Designing a helical minibinder against NlpE

The site on the bacterial lipoprotein NlpE poses a mixed chemical problem. It combines a greasy helical stretch with strands and loops where hydrophobic side chains lie among acids and bases. A binder has to cover the nonpolar surface while accommodating the charges beside it. Ours has 89 residues and three helices, and it is strongly acidic.

Target: MKKYLLSLAAAVALFSLFGCNNHSEAPETVVQLKPMQQSYRGVVPCADCEGIEVSLFLDKDGSWVRTMRYLGGKGAGSYSDYGTWERTAEKLMLRDSKGEKTWFQPHDDALEMLDRNGNPIDSPFNHTLKAVDATLPTVPMAMKGMYRYMADTATFKDCATGRTFLMDSNAQLERGFAGSPEPVLVEFKAHFIYDENPDTGAQFKALKADGDGRFQPGKNCDN

Starting binder: NDDDDDELDEEIEEFLEELEEFEEYIQENFDSFDDEELLEILKELEEEIFEYIEYLEGYGYPNPELYDELLEYYFLAMAYIKQLRKKRQ

Backbone model:
């Protein structure tokens, strides 16, 4: 009893001291880039169609969602994917769910596509996406990751990005997890949503399943 | 040299180590805590974790591994708070 009380007091003192002192001043020599939360749209060239309308949403958490609408061709339709982005002042890099990289040069109101070497594309055709009103897409996308349900909270660690999300409540997924002692690989369709921390009101990105999940016990992202 | 970036990464890494130790302590003693006191500690912890999350977002996602670990602890804190509130019902 006394041992645990002393341990609790030490833990509380530790957090109080660290939280107050280590974060009070940012270094002045670091140049911060503004978080990106913006949508972009443009029609880019297509070898076997009339063009591809690209709609791209960048979010401040380093994620993106892209919808490509193929115009007037055999492959007519819409395809969506997602991934992570990284940036400098001069270049934006998108990494998709398969690990493929795409580069852009940011401008005030646009993104200019770059080639595989990060150089401007020499072309008479459009390779620019224009800024439009920001909208988080809700299109269902195929996802695979490690699902865990514990303490009335569901989490999903995405295989493609390595990122963890809270999941919106879903009874089918909770039953499929079946109280496993470890996270379980699941495949499903899902889309991003915004949710709020009930204690602070702070917004965070969460995930909502768009159907049933297929669970694969004993497997992980690497197999 | 980018000494300031290295110092921030080290600061966050030390914080994450403290979170791991605290989480282990909570798991072992959850039912033995004063629920009101633990709830207040967890709320303060949520806010501190979120401050680091926002700081990394201001750099355009400069360290995804640290960012992802902070998110995991942020969501874990939310889960413990939720559990404590249900325990009192």
């Amino acid at each position: 009893m006394k041992k645990y009380l002393l341990s609790l007091a030490a833990a509380v003192a530790l957090f109080s001291l660290f939280g107050c002192n280590n974060h009070s001043e940012a270094p002045e020599t670091v140049v911060q880039l503004k978080p990106m939360q913006q949508s972009y749209r443009g029609v880019v060239p297509c070898a076997d169609c009339e063009g591809i309308e690209v709609s791209l949403f960048l979010d401040k958490d380093g994620s993106w969602v892209r919808t490509m609408r193929y115009l007037g061709g055999k492959g007519a339709g819409s395809y969506s994917d997602y991934g992570t982005w990284e940036r400098t002042a001069e270049k934006l890099m998108l990494r998709d769910s398969k690990g493929e990289k795409t580069w852009f040069q940011p401008h005030d109101d646009a993104l200019e596509m770059l080639d595989r070497n990060g150089n401007p594309i020499d072309s008479p055709f459009n390779h620019t996406l224009k800024a439009v009103d920001a909208t988080l897409p809700t299109v269902p996308m195929a996802m695979k990751g490690m699902y865990r349900y514990m303490a009335d909270t569901a989490t999903f660690k995405d295989c493609a990005t390595g990122r963890t999300f809270l999941m919106d409540s879903n009874a089918q997924l909770e039953r499929g997890f079946a109280g496993s002692p470890e996270p379980v690989l699941v495949e499903f369709k899902a889309h991003f949503i915004y949710d709020e921390n009930p204690d602070t009101g702070a917004q965070f990105k969460a995930l909502k399943a768009d159907g049933d999940g297929r669970f694969q016990p004993g497997k992980n992202c690497d197999n | 040299n980018d000494d300031d970036d290295d110092e921030l990464d080290e600061e966050i890494e030390e914080f994450l180590e403290e979170l791991e130790e605290f989480e282990e302590y909570i798991q072992e003693n959850f039912d033995s805590f004063d629920d009101e006191e633990l709830l207040e500690i967890l709320k303060e912890l949520e806010e501190e974790i979120f401050e680091y999350i926002e700081y990394l977002e201001g750099y355009g996602y400069p360290n995804p591994e640290l960012y992802d670990e902070l998110l995991e602890y942020y969501f874990l804190a939310m889960a413990y708070i939720k559990q404590l509130r249900k325990k009192r019902q």

All structures and outcomes here are computed, with each verdict coming from a predicted complex and none from an experiment. Each step edits the running best and is compared with it. Residues belong to the binder unless marked as the target's.

Step 1. With E57→R + Y61→M + D68→T + K86→L, the complex is predicted to be far more loosely bound. Beforehand, E57 grazes the target, loop residue Y61 rests on target G62, and D68 and K86 in helix 3 form salt bridges with target R163 and D152. Threonine and leucine cannot form those ion pairs, which may explain the loss. The variant has no reliable pose, however, so its contacts cannot be read.

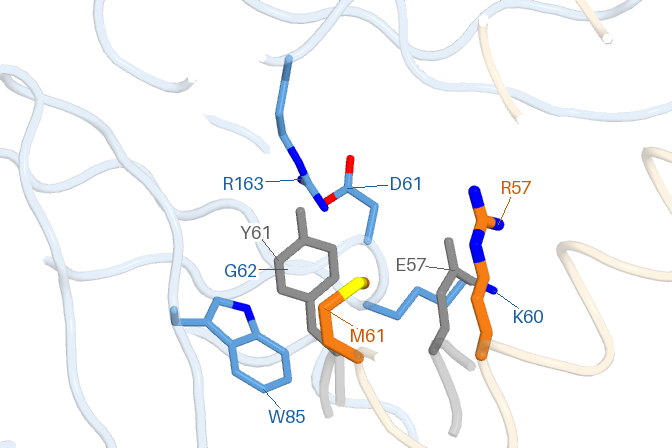
Y61→M and E57→R near target K60, D61, G62 and R163, with old side chains in gray, new ones in orange and target residues in blue. In every panel, a dashed line is a polar contact in that particular model; only those that persist from model to model count as bonds in the text.

Step 2. The Y25→M + E37→I + E46→H + E51→A variant loses much of its predicted affinity. In helix 1, Y25 lies against target L8, which methionine only brushes. H46 keeps the hydrogen bond to target N197, and positions 37 and 51 contribute little contact before or after. K82 also loses its hydrogen bond to the backbone of target D152. No single edit can be blamed.

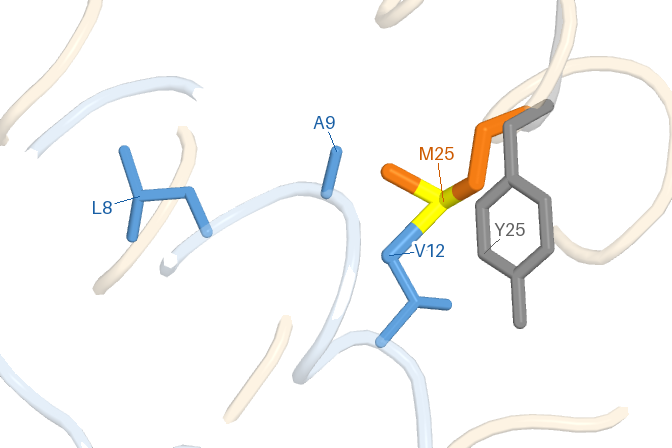
Y25→M beside target L8, A9 and V12, with the old binder laid onto the new pose.

Step 3. For L19→I + Y52→Q, the computed result is a wash. Position 19 goes from no stable contact to a light touch on target F15, while position 52 trades a glancing contact with target N22 for one with H23. Such peripheral positions probably have little to gain or lose. The starting design remains the running best.

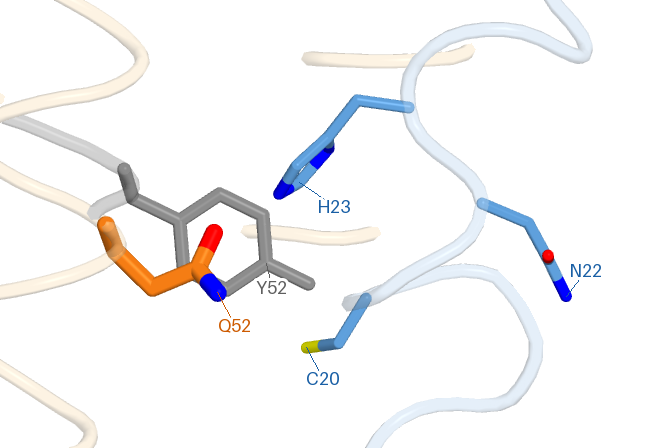
Y52→Q near target C20, N22 and H23.

Step 4. F22→L + F33→L + E51→K + E72→R probably leaves predicted affinity unchanged. Position 22 moves from target F15 to Y4, L5 and L8, exchanging one hydrophobic contact for others. Position 33 lets go of target L8, and 51 stays clear of the target. R72 gives up glutamate's salt bridge to target K157 and its hold on T164, but new polar contacts from E18 and E21 may compensate. The edits are not kept.

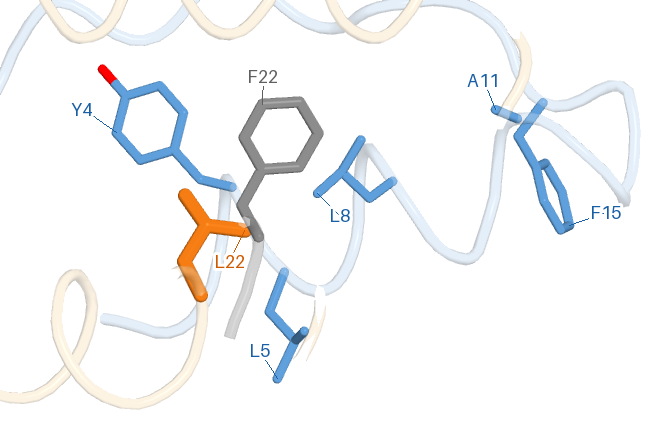
F22→L among target Y4, L5, L8 and F15.

Step 5. With D4→Y + F22→V + K43→A + Y55→N, the modelled complex seems just as tightly bound. Y4 loses aspartate's contacts around target T29, A43 no longer grazes target D199, and N55 leaves target A26. As the pose shifts, V22 settles against target Y4, L5 and L8, just as leucine did. Position 22 thus appears not to need a ring. The running best is unchanged.

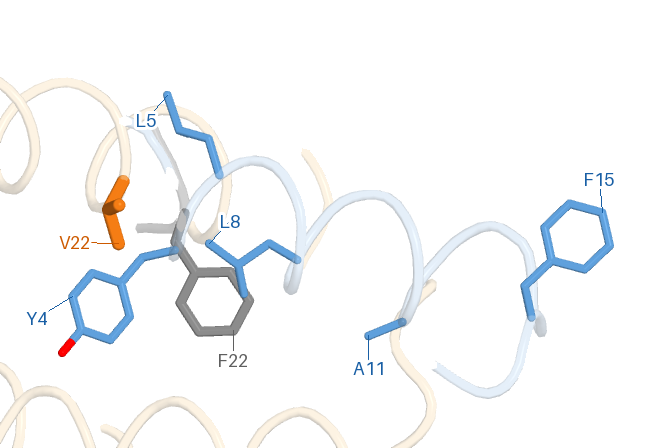
F22→V among target Y4, L5, L8 and F15.

Step 6. The L38→S + E72→Q variant gains predicted affinity and becomes the running best. Position 38 has no stable target contact in either form. Q72 still lies against target T164 but loses the hydrogen bond there and the salt bridge to target K157. In the shifted pose, D68 switches its salt bridge from target R163 to K157 and hydrogen-bonds to the target's T164 backbone. Neutralizing one acid may let its neighbor take a better position, although L38→S could also contribute.

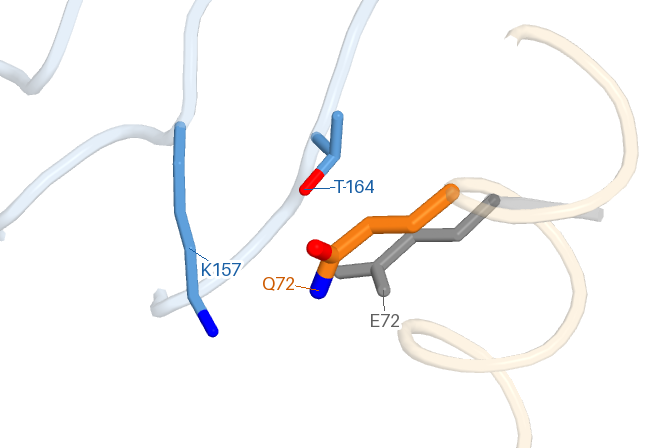
E72→Q beside target K157 and T164.

Step 7. In silico, F33→L + L45→E + Y61→R + D68→E looks like a large downgrade. Positions 33 and 45 stay out of contact. R61 brings a positive charge close to target R163, while E68 keeps the hydrogen bonds to target T164 but loses the bridge to K157. Both changes are plausible costs. Glutamate has aspartate's charge, but its extra methylene can alter which partners it meets.

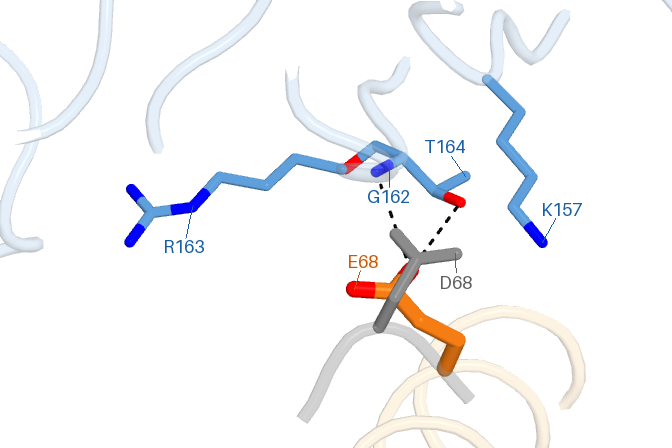
D68→E near target K157, G162, R163 and T164.

Step 8. G58→T + M78→E brings a large predicted loss of affinity. Position 58 only skims the target either way. M78 in helix 3 nestles against target L166, N197 and F204. Glutamate hydrogen-bonds to N197 but abandons that packing and sits near the like charge of target D199. The D68 salt bridge also breaks. A new hydrogen bond probably cannot repay the cost of putting an acid in this greasy spot.

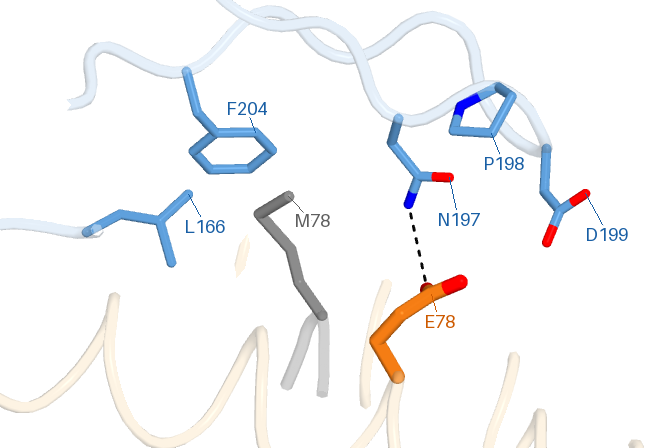
M78→E near target L166, N197, D199 and F204.

Step 9. With Y55→F + Q72→E, the complex is predicted to be more loosely bound. Position 55 loses its contact with target H23. E72 restores the salt bridge to target K157 and the hydrogen bond to T164, yet the design does worse. Together with step 6, this suggests that glutamine suits position 72 better than glutamate, though neither comparison isolates it.

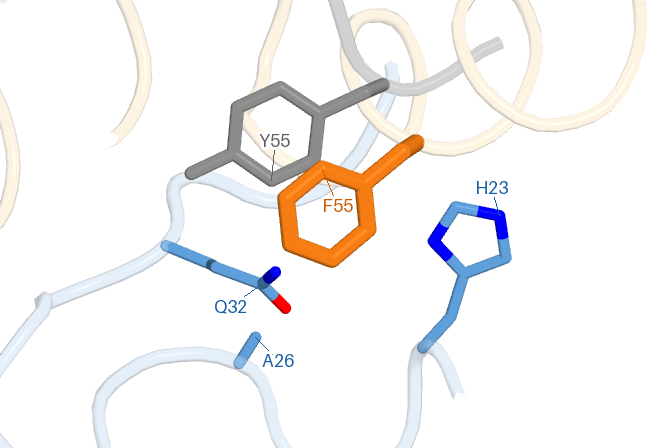
Y55→F near target H23, A26 and Q32.

Step 10. The F15→I + G58→Y + Y61→N + P64→R variant loses predicted affinity. I15 keeps the contact with target F15. Y58 now leans on target Q32, N61 hydrogen-bonds to the backbone of target D61, and R64 reaches target T84. Meanwhile the pose shifts, and D68 returns to target R163, losing its bonds to K157 and T164. The added contacts may come at the expense of a more useful network.

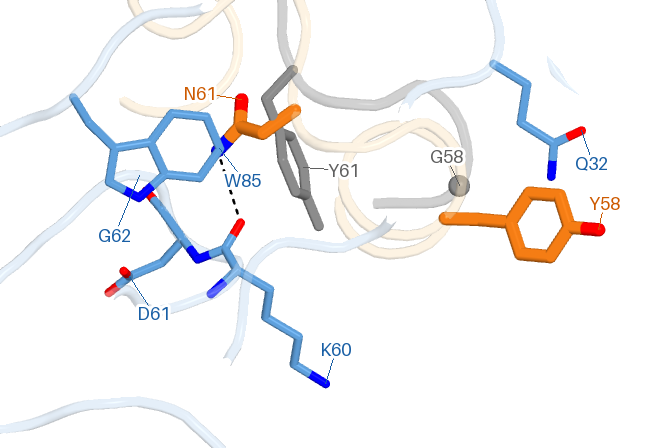
G58→Y and Y61→N near target Q32, K60, D61 and G62, with the old binder laid onto the new pose.

Step 11. Modelled together, D35→E + L45→I look like a wash. Both edits are conservative, and neither position holds a target contact before or after. The pose moves, with Y61 gaining backbone hydrogen bonds to target D61 and G62 while Y25 leaves target Y4. The step 6 design remains the running best.

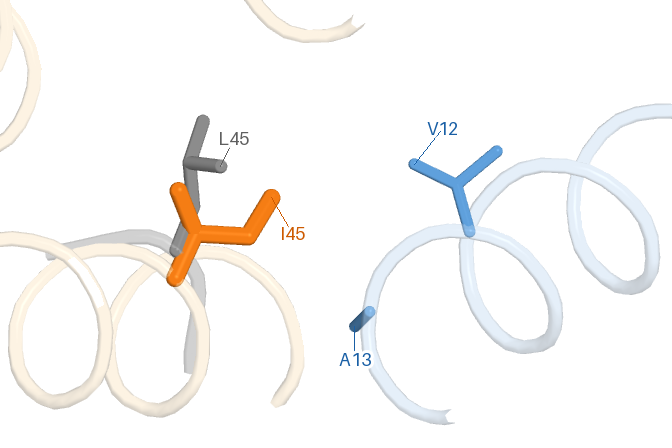
L45→I near target V12 and A13.

Step 12. F50→L + P64→E + D68→S + L71→M lowers predicted affinity. L50 loses the ring's contact with target A202, and M71, like leucine, only grazes target T164. E64 gains a salt bridge to target R163. S68, short and neutral, replaces aspartate's bonds to target K157 and T164 with a hydrogen bond to the target's G162 backbone. The new ion pair apparently does not cover these losses.

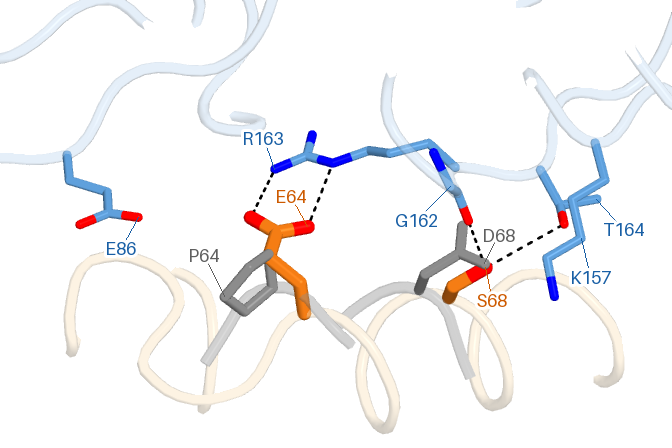
D68→S and P64→E near target K157, G162, R163 and T164.

Step 13. With Y55→F + F75→H, the modelled complex seems more loosely bound. F55 touches target F18 as well as H23. In helix 3, F75 spans target T164, F165, L166 and F204. The smaller, more polar histidine gains a hydrogen bond to the T164 backbone but loses L166 and F204, and D68 again leaves target K157. Poorer coverage of the hydrophobic patch is a likely cause.

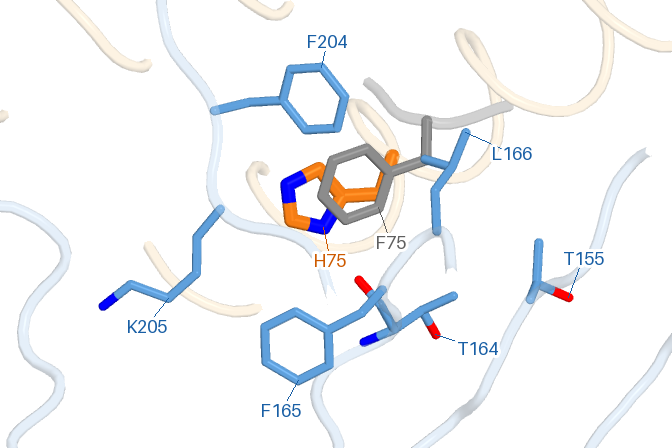
F75→H near target T164, F165, L166 and F204.

Step 14. The D4→E + E46→N + Y55→F + G58→D variant gains predicted affinity and becomes the running best. Position 4 stays out of contact, and 58 remains peripheral. N46 keeps the hydrogen bond to target N197 without placing an acid beside target D199. F55 moves from target H23 to the nonpolar F18, and F22 gains target L5 as the pose shifts. The chemistry looks favorable, but credit cannot be assigned: Y55→F also appears in two losing variants, and histidine at 46 removed the same acid in another.

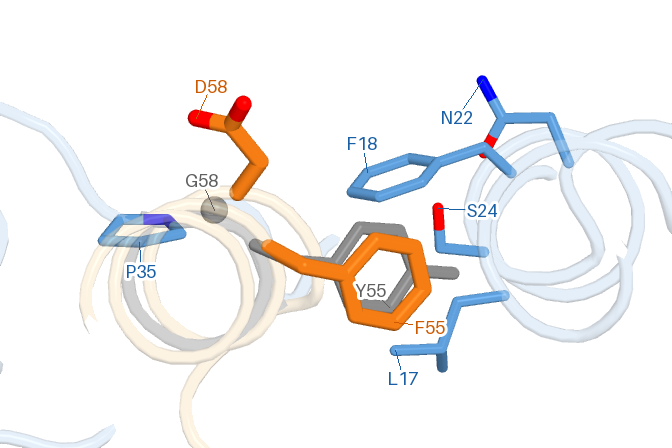
Y55→F and G58→D near target L17, F18, N22 and P35, with the old binder laid onto the new pose.

Step 15. For L8→V + L45→K, the calculation suggests no real change in affinity. Valine loses leucine's faint contact with target L17, and position 45 stays clear of the target. E18, F22 and Y25 lose their packing against the target's N-terminal segment at no evident cost, suggesting that this part of the interface is adjustable. The edits are not kept.

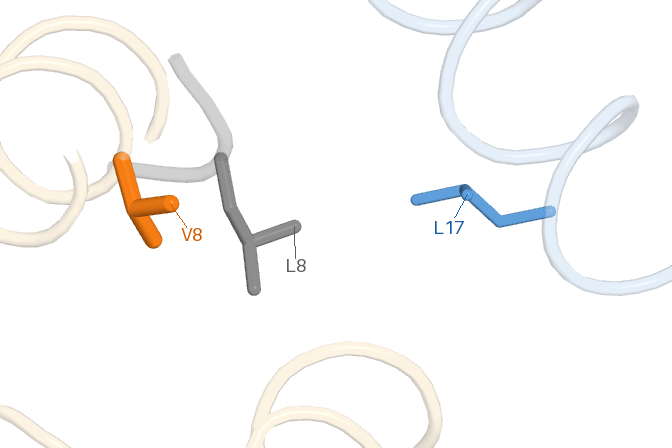
L8→V near target L17.

The best design overall is that of step 14, carrying D4→E + L38→S + E46→N + Y55→F + G58→D + E72→Q. Its interface is modelled with confidence, and it is predicted to bind far better than the starting design.

Final binder: NDDEDDELDEEIEEFLEELEEFEEYIQENFDSFDDEESLEILKELNEEIFEYIEFLEDYGYPNPELYDELLQYYFLAMAYIKQLRKKRQ

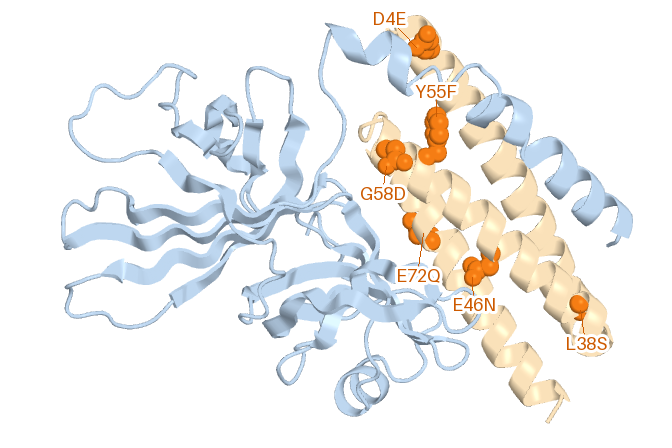
The whole final complex, with the target in pale blue, the binder in pale orange and side chains that differ from the start as orange spheres.

What does this target want? Because the edits came in groups, the preferences are inferences, but the predictions favor an interface carried by helix 3. They favor hydrophobic side chains at its center, with F75 over target L166 and F204 and M78 against F204. At the edge they favor aspartate at 68, bonded to target K157 and T164, with a neutral glutamine at 72. K82, R85 and K86 supply basic side chains toward target D152 and D199, while N46 and Y74 hydrogen-bond to target N197. Nonpolar residues at 15, 22, 41 and 55 cover the target's greasy helix, where the exact fit seems more forgiving.

The predictions argue against polar replacements at 75 and 78, an acid at 78 facing target D199, and a base at 61 facing target R163. They also discourage replacing D68, or adding peripheral contacts that pull it away from target K157.